# Interface mutations in a minibinder against a bacterial ASCH domain-containing protein

The target was a bacterial ASCH domain-containing protein.

Target sequence: MLIRKPVLEKIVAGEVTLAFRRWKRPTVRSGGRLRTAVGELAIHDVSIVAPESLTADDARAAGHASLDALRKELAGEGEIYRISLSYAGADGRAALREETEFDEAQLATLHGKLRRIDERLERPGWTRNTLRLIGENPGRRAQELADLLGMEKAAFKTEVRRLKELGLTESLETGYRLSPRGWKVLEGA

Starting binder sequence: DLLDKVKDYLDDDYFGKVRFPDGEKPGKSLYVTFDPKRDAFSVETSKGDYYIIDEDELLEFAKELAQ

Structure prediction before any mutation:
Amino acid sequence: MLIRKPVLEKIVAGEVTLAFRRWKRPTVRSGGRLRTAVGELAIHDVSIVAPESLTADDARAAGHASLDALRKELAGEGEIYRISLSYAGADGRAALREETEFDEAQLATLHGKLRRIDERLERPGWTRNTLRLIGENPGRRAQELADLLGMEKAAFKTEVRRLKELGLTESLETGYRLSPRGWKVLEGA
Amino acid sequence: DLLDKVKDYLDDDYFGKVRFPDGEKPGKSLYVTFDPKRDAFSVETSKGDYYIIDEDELLEFAKELAQ
């Protein structure tokens, strides 16, 4: 779901609380989050609405000048989706990368997530071996890292993205590096 | 097409600054820059629209433009 920057600024200000899209299938869901240039948005509700149910208040809440402007933007085929949303704060992934103080329960939870990745891949120790490899070889090409681990590059990049979502790795223009959080996990703390 | 070019870029070993054609319109361009500090791509259209989006959103952006 793409949102223009002037509209994002209005969402942060609380002036815009709705979005309308004509889609064949939605790209967001109720209770979801959307990362944007201004931070995270909370998606509260995604529902199909009839075109005749749209109001001038809907258009205003979605940042349109008029109901006619909203209707022009919704021309085409597919269902009309009404998305209720609000600003939910700064993107938490940057802060997560810097989080290095773990109690035993937090560390056990994180190790449990890594173990489940290894189990799904049927590759014992893959997450730890990959973190070590990235830490020892910052900026090394993804193809070379994948070859060293005996994986296809696309599959390797997909699984490294899971480590990135846990705040353990960072993408570079070429290859990866460990975050401070990734180094702490690798040290066994 | 645009979707295939974006897929090749994302599958490459290097996230350099690149220019893509803007969908099906001749002379239109998308300018893409990777920002490692944000873990995100800056995307600017020839119309002056500006986005900061992640890898998955860049792929979805290309799909939406191909529609």

All structures and outcomes described here were computed, and none was measured.

## The binder's helices, loops and strands

The first variant carried tyrosine in place of Glu55 and leucine in place of Phe61, both in the second helix. Neither original residue had assignable contacts, because the starting binder could not be placed reliably on the target. Predicted binding was essentially unchanged, so the starting design remained the current lead. Tyr55 lay against target Arg161 and Leu61 against target Leu2, without evident benefit.

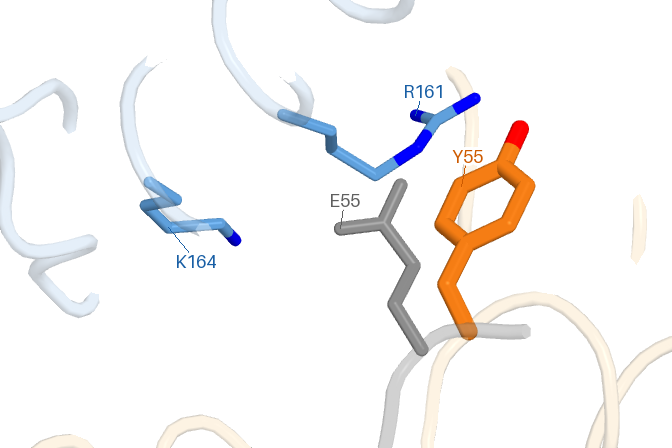
Tyrosine in place of Glu55 near target Arg161 and Lys164, with the old side chain gray, the new one orange and target residues blue. Each close-up shows one of several predicted models, with close polar atoms joined by dashes; the discussion ignores those that don't recur across predictions.

The next variant had asparagine in place of loop residue Asp13 and glycine in place of Asp39 in the third strand. It was predicted to bind worse. Its position remained uncertain, leaving no contacts to explain the decline.

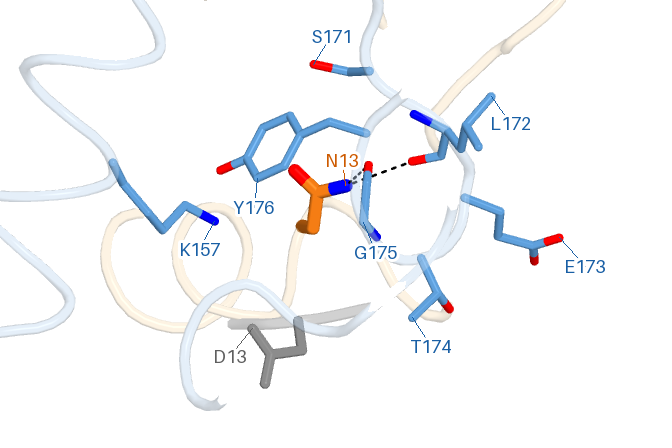
Asparagine in place of Asp13 near target Lys157 and Glu173, with the old binder laid onto the new pose.

Tyrosine in place of Phe34 and phenylalanine in place of Ile52 altered the second and fourth strands. The pair was computed to be about neutral and was not kept, although Tyr34 met target Glu173 and Phe52 rested on target Lys5 and Ala37.

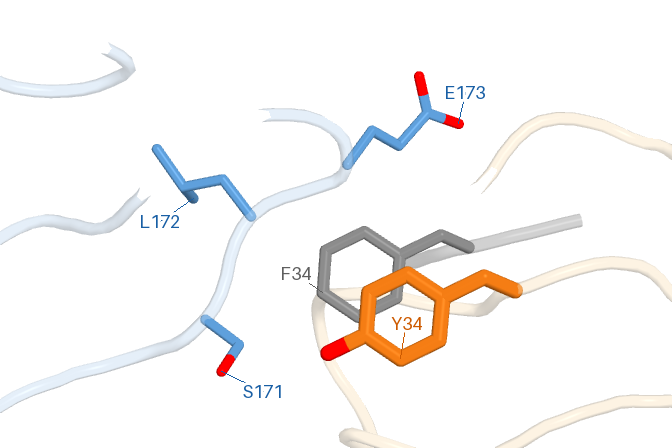
Tyrosine in place of Phe34 beside target Ser171, Leu172 and Glu173.

Another variant put tyrosine in place of loop residue Arg38, valine in place of Asp39 and tyrosine in place of helical Asp56. Predicted binding was weaker, and again no dependable arrangement emerged to suggest why.

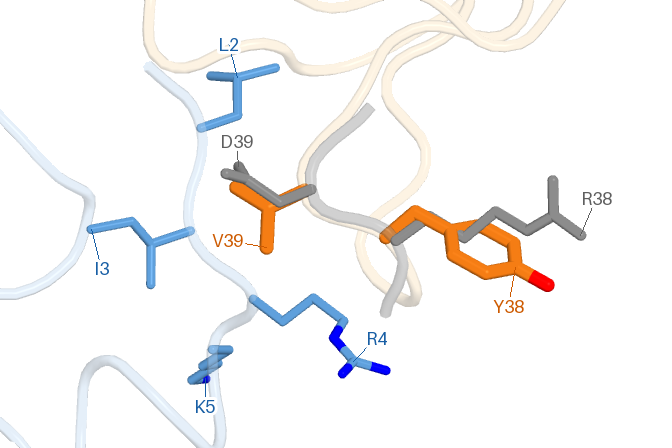
Valine in place of Asp39 and tyrosine in place of Arg38 near target Leu2 to Lys5, with the old binder laid onto the new pose.

## The target's amino terminus and the loop around Glu173

Aspartate in place of Ser42 and leucine in place of Ile52 changed the third and fourth strands of the starting binder. The modelled interface improved, and this variant became the current lead. Asp42 formed a salt bridge with target Lys5, while Leu52 nestled against that lysine and target Ala37. Together they may have anchored the sheet by engaging both the charged tip and the nonpolar stem of the lysine.

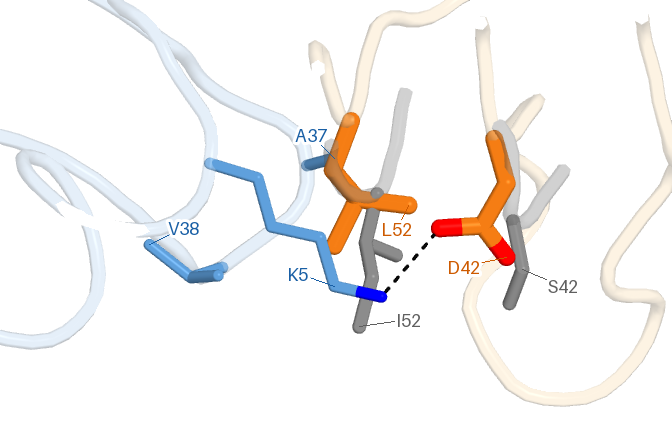
Leucine in place of Ile52 and aspartate in place of Ser42, with target Lys5, Ala37 and Val38.

The following variant combined leucine in place of Asp13, histidine in place of Arg38, glutamate in place of Asp39 and glutamate in place of Tyr51. Asp13 had engaged target Arg141, Gln143 and Lys153, and Asp39 had formed salt bridges with target Arg93 and Lys164. Arg38 had sat near the like-charged target Lys5, and Tyr51 along target Leu2, Ile3 and Arg4. The variant was expected to be a far weaker binder. It had no reliable placement, plausibly because charge pairing and aromatic packing were disturbed together.

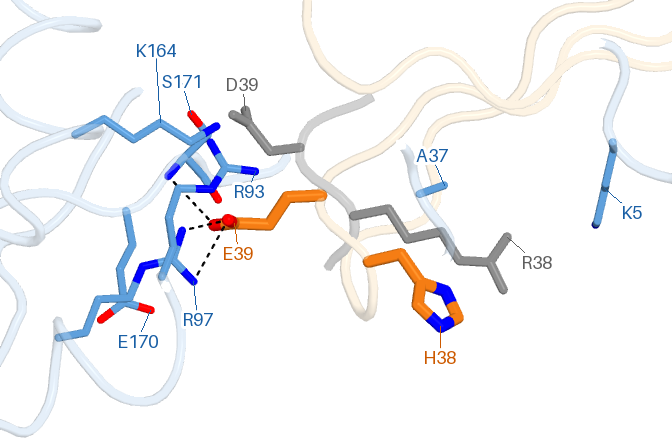
Glutamate in place of Asp39 and histidine in place of Arg38, with target Lys5, Arg93 and Lys164.

Leucine in place of Tyr50, tryptophan in place of Tyr51 and threonine in place of Asp54 reworked the fourth strand and adjoining loop. Beside the packing of Tyr51, Tyr50 had shared a backbone hydrogen bond with target Lys5, and Asp54 had grazed target Arg35. Predicted binding was stronger, and all three mutations were carried forward. Leu50 kept the backbone bond, Thr54 reached target Ala37, and Trp51 covered target Leu2 to Arg4, perhaps more fully with its larger ring system.

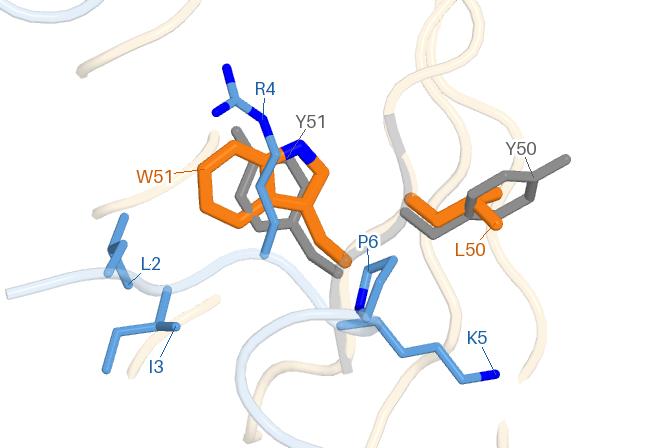
Tryptophan in place of Tyr51 and leucine in place of Tyr50 along target Leu2 to Pro6.

Methionine in place of Phe15 was paired with leucine in place of Phe20. Loop residue Phe15 had made a backbone hydrogen bond with target Glu173, whereas Phe20, in the first strand, had no consistent target partner. The pair was computed to be favorable and joined the current lead. Met15 lay against target Glu173, Leu20 stayed out of steady contact, and binder Asp13 lost its packing against target Arg141. These contacts did not clearly explain the gain.

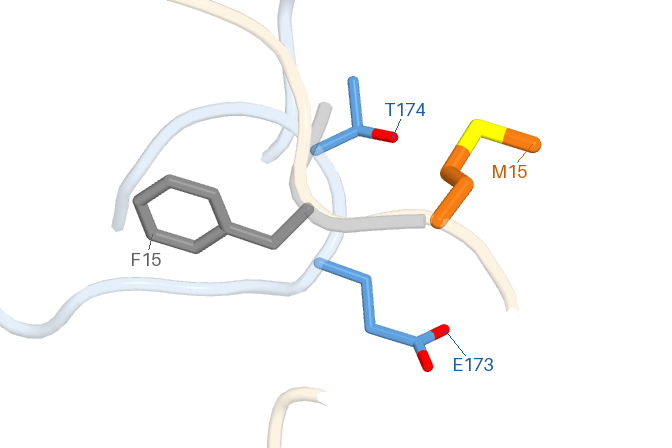
Methionine in place of Phe15 near target Glu173 and Thr174, with the old binder laid onto the new pose.

Phenylalanine in place of Leu52 came with glutamine in place of Phe61. Leu52 had contacted target Lys5 and Ala37, and Phe61 target Leu2. The modelled interface deteriorated sharply, and the binder could no longer be placed with confidence. Since Phe52 had been tolerated earlier, suspicion fell on the polar Gln61, although the background had also changed.

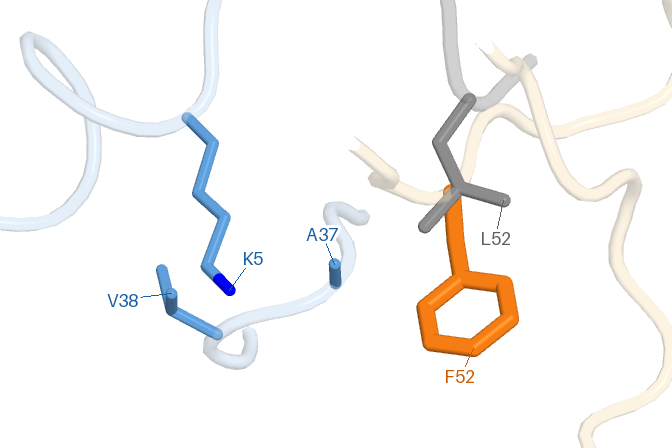
Phenylalanine in place of Leu52 beside target Lys5, Ala37 and Val38.

Lysine in place of Met15 and tyrosine in place of Trp51 changed the residues lying against target Glu173 and target Leu2 to Arg4, respectively. This variant was predicted to bind far worse. Lys15 only brushed the glutamate despite their opposite charges, and binder Asp13 lost a salt bridge with target Arg141. Tyr51 kept the same partners, so either a disturbed loop or the smaller ring could have been responsible.

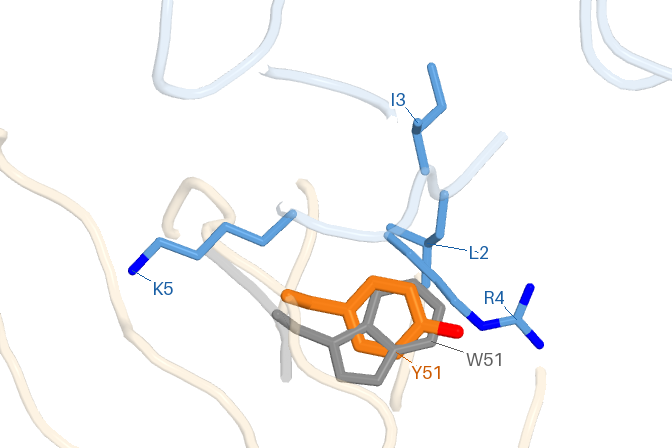
Tyrosine in place of Trp51 along target Leu2 to Lys5.

A further variant carried tyrosine in place of Phe34, glutamine in place of Ile53, asparagine in place of Asp56 and aspartate in place of Glu64. Phe34 had rested on target Ser171 and Leu172, while the others had only skimmed target Ala37, Arg93 and Leu2, respectively. Predicted binding was much weaker, with no trustworthy placement. Added polarity at positions 34 and 53 may have disrupted packing, though Tyr34 had earlier appeared in a neutral variant.

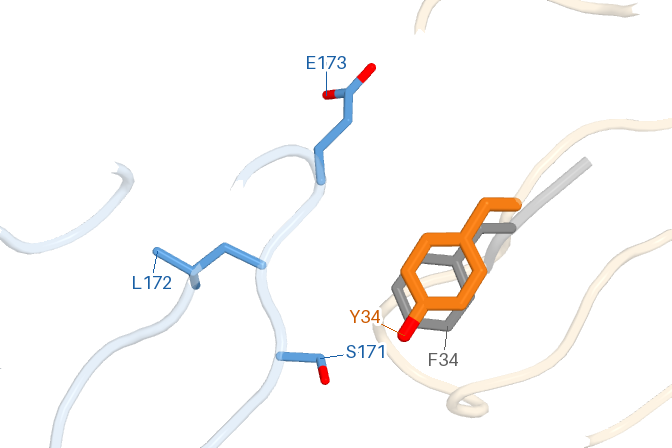
Tyrosine in place of Phe34, with target Ser171 to Glu173.

## The target's basic surface from Lys153 to Lys164

The second helix next received asparagine in place of Glu55 and asparagine in place of Phe61. Glu55 had formed salt bridges with target Arg161 and Lys164, and Phe61 had lain against target Leu2. The combination was computed to be strongly unfavorable. Asn61 still reached the leucine, but Asn55 found no steady partner, and binder Tyr14 lost its backbone bond to target Glu173. Lost charge pairing and reduced hydrophobic surface were both plausible causes.

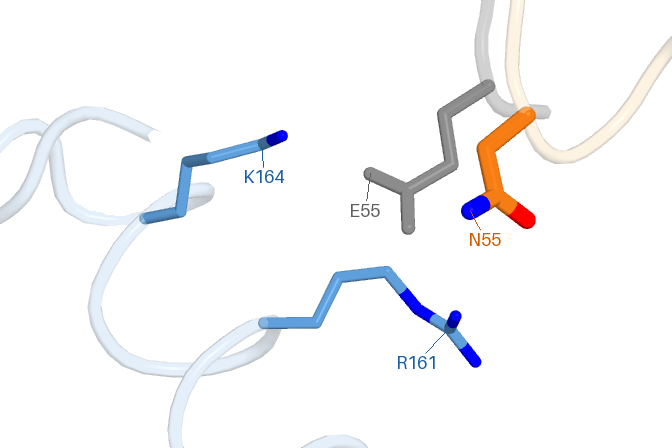
Asparagine in place of Glu55 near target Arg161 and Lys164.

Tyrosine in place of Asp12 accompanied valine in place of Glu57. Loop residue Asp12 had made a salt bridge with target Lys153 and a backbone hydrogen bond to target Lys157, while helical Glu57 had leaned on target Leu2. The result was expected to be a much weaker binder. Tyr12 kept only the backbone bond, Val57 scarcely reached the leucine, and binder Phe61 lost it too, suggesting that two separate patches had loosened.

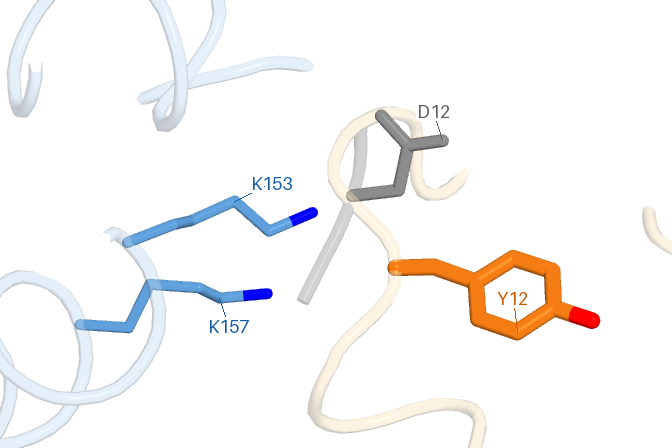
Tyrosine in place of Asp12 beside target Lys153 and Lys157.

Glutamate in place of Tyr14, leucine in place of Asp22 and isoleucine in place of Thr54, all in loops, were combined with asparagine in place of Glu55. Tyr14 had bonded to and lain against target Glu173, Thr54 had met target Ala37, and Glu55 had held its salt bridges, while Asp22 had no lasting contact. The modelled interface deteriorated. Glu14 paired with target Arg141 and Ile54 touched target Thr36 and Ala37, but these gains apparently did not offset the lost bonds at positions 14 and 55.

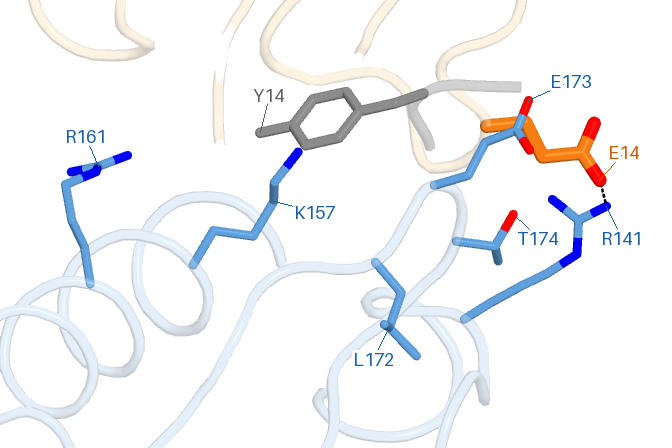
Glutamate in place of Tyr14, with target Arg141, Glu173 and Thr174.

Another variant introduced lysine in place of Glu44, leucine in place of Ile53, tyrosine in place of Glu55 and isoleucine in place of Leu59. Of these strand and helix residues, only Glu55 had engaged the target appreciably, at Arg161 and Lys164. The variant was predicted to bind better and became the current lead. Tyr55 both hydrogen-bonded to and lay against target Arg161, and binder Asp13 gained contacts with target Arg141 and Gln143. The other new residues made little or no contact. Tyr55 was thus a plausible contributor, although it had brought no gain alongside Leu61 in the starting background.

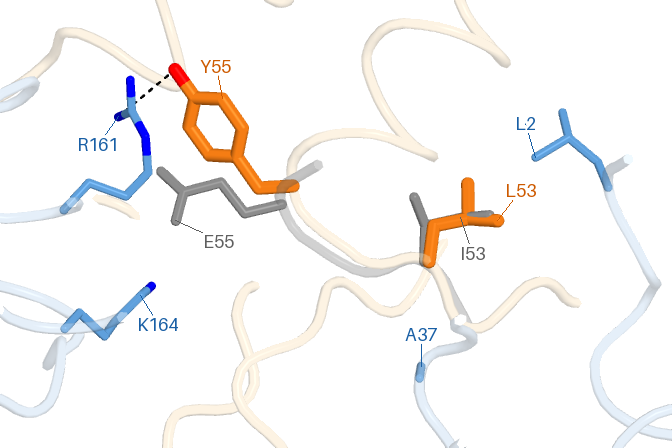
Tyrosine in place of Glu55 and leucine in place of Ile53, with target Leu2, Ala37, Arg161 and Lys164.

Glycine in place of Asp11 was tested with phenylalanine in place of Tyr55. The backbone of Asp11, in the first helix, had hydrogen-bonded to target Lys153, and Tyr55 to target Arg161. Predicted binding was far weaker. Phe55 kept the packing without the hydrogen bond, and Gly11 made only glancing contact. Binder Asp12 and Asp13 also lost bonds to target Lys157 and Gln143, so a more flexible backbone may have compounded the missing hydroxyl.

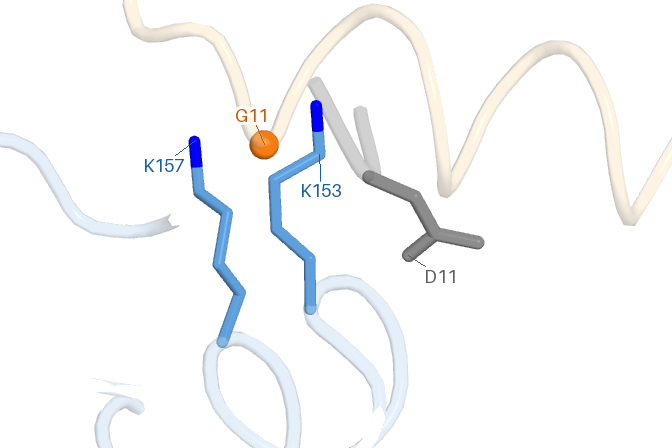
Glycine in place of Asp11 near target Lys153 and Lys157.

## The interface as a whole

The best design carried Met15, Leu20, Asp42, Lys44, Leu50, Trp51, Leu52, Leu53, Thr54, Tyr55 and Ile59. Its interface was modelled with confidence, and it was predicted to bind far better than the starting design.

Final binder sequence: DLLDKVKDYLDDDYMGKVRLPDGEKPGKSLYVTFDPKRDAFDVKTSKGDLWLLTYDELIEFAKELAQ

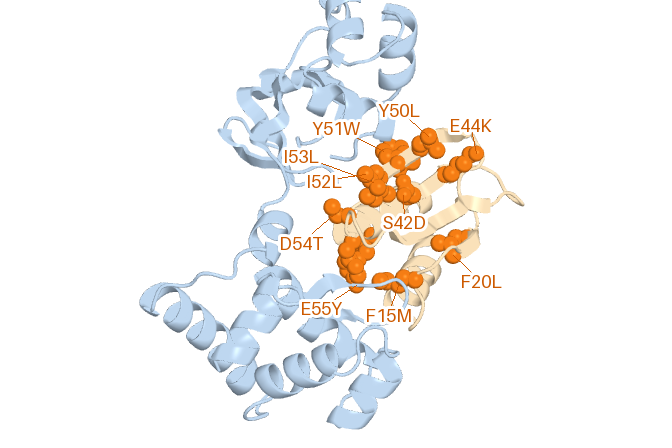
The final complex, with the target pale blue, the binder pale orange and side chains that differ from the start as orange spheres.

Because no mutation was tested alone, preferences at individual positions remained inferences. The predictions favored acidic side chains facing the target's basic ones: Asp13 at target Arg141 and Lys153, Asp39 at target Arg93 and Lys164, Asp42 at target Lys5 and Asp49 at target Arg4. They also favored hydrophobic cover for the target's amino terminus and Ala37, supplied by Trp51, Leu52 and Phe61. Binder Phe34, Tyr14 and Met15 suited target Ser171 to Glu173, and position 55 fared best with a side chain able both to pack against and to bond with target Arg161.

The predictions disfavored variants that replaced the aspartates at binder positions 11 to 13 or 39, put polar amides at 55 or 61, or removed the hydroxyl of Tyr55. The same held for those with a charged residue at 14, 15 or 51, even where an opposite charge lay nearby on the target.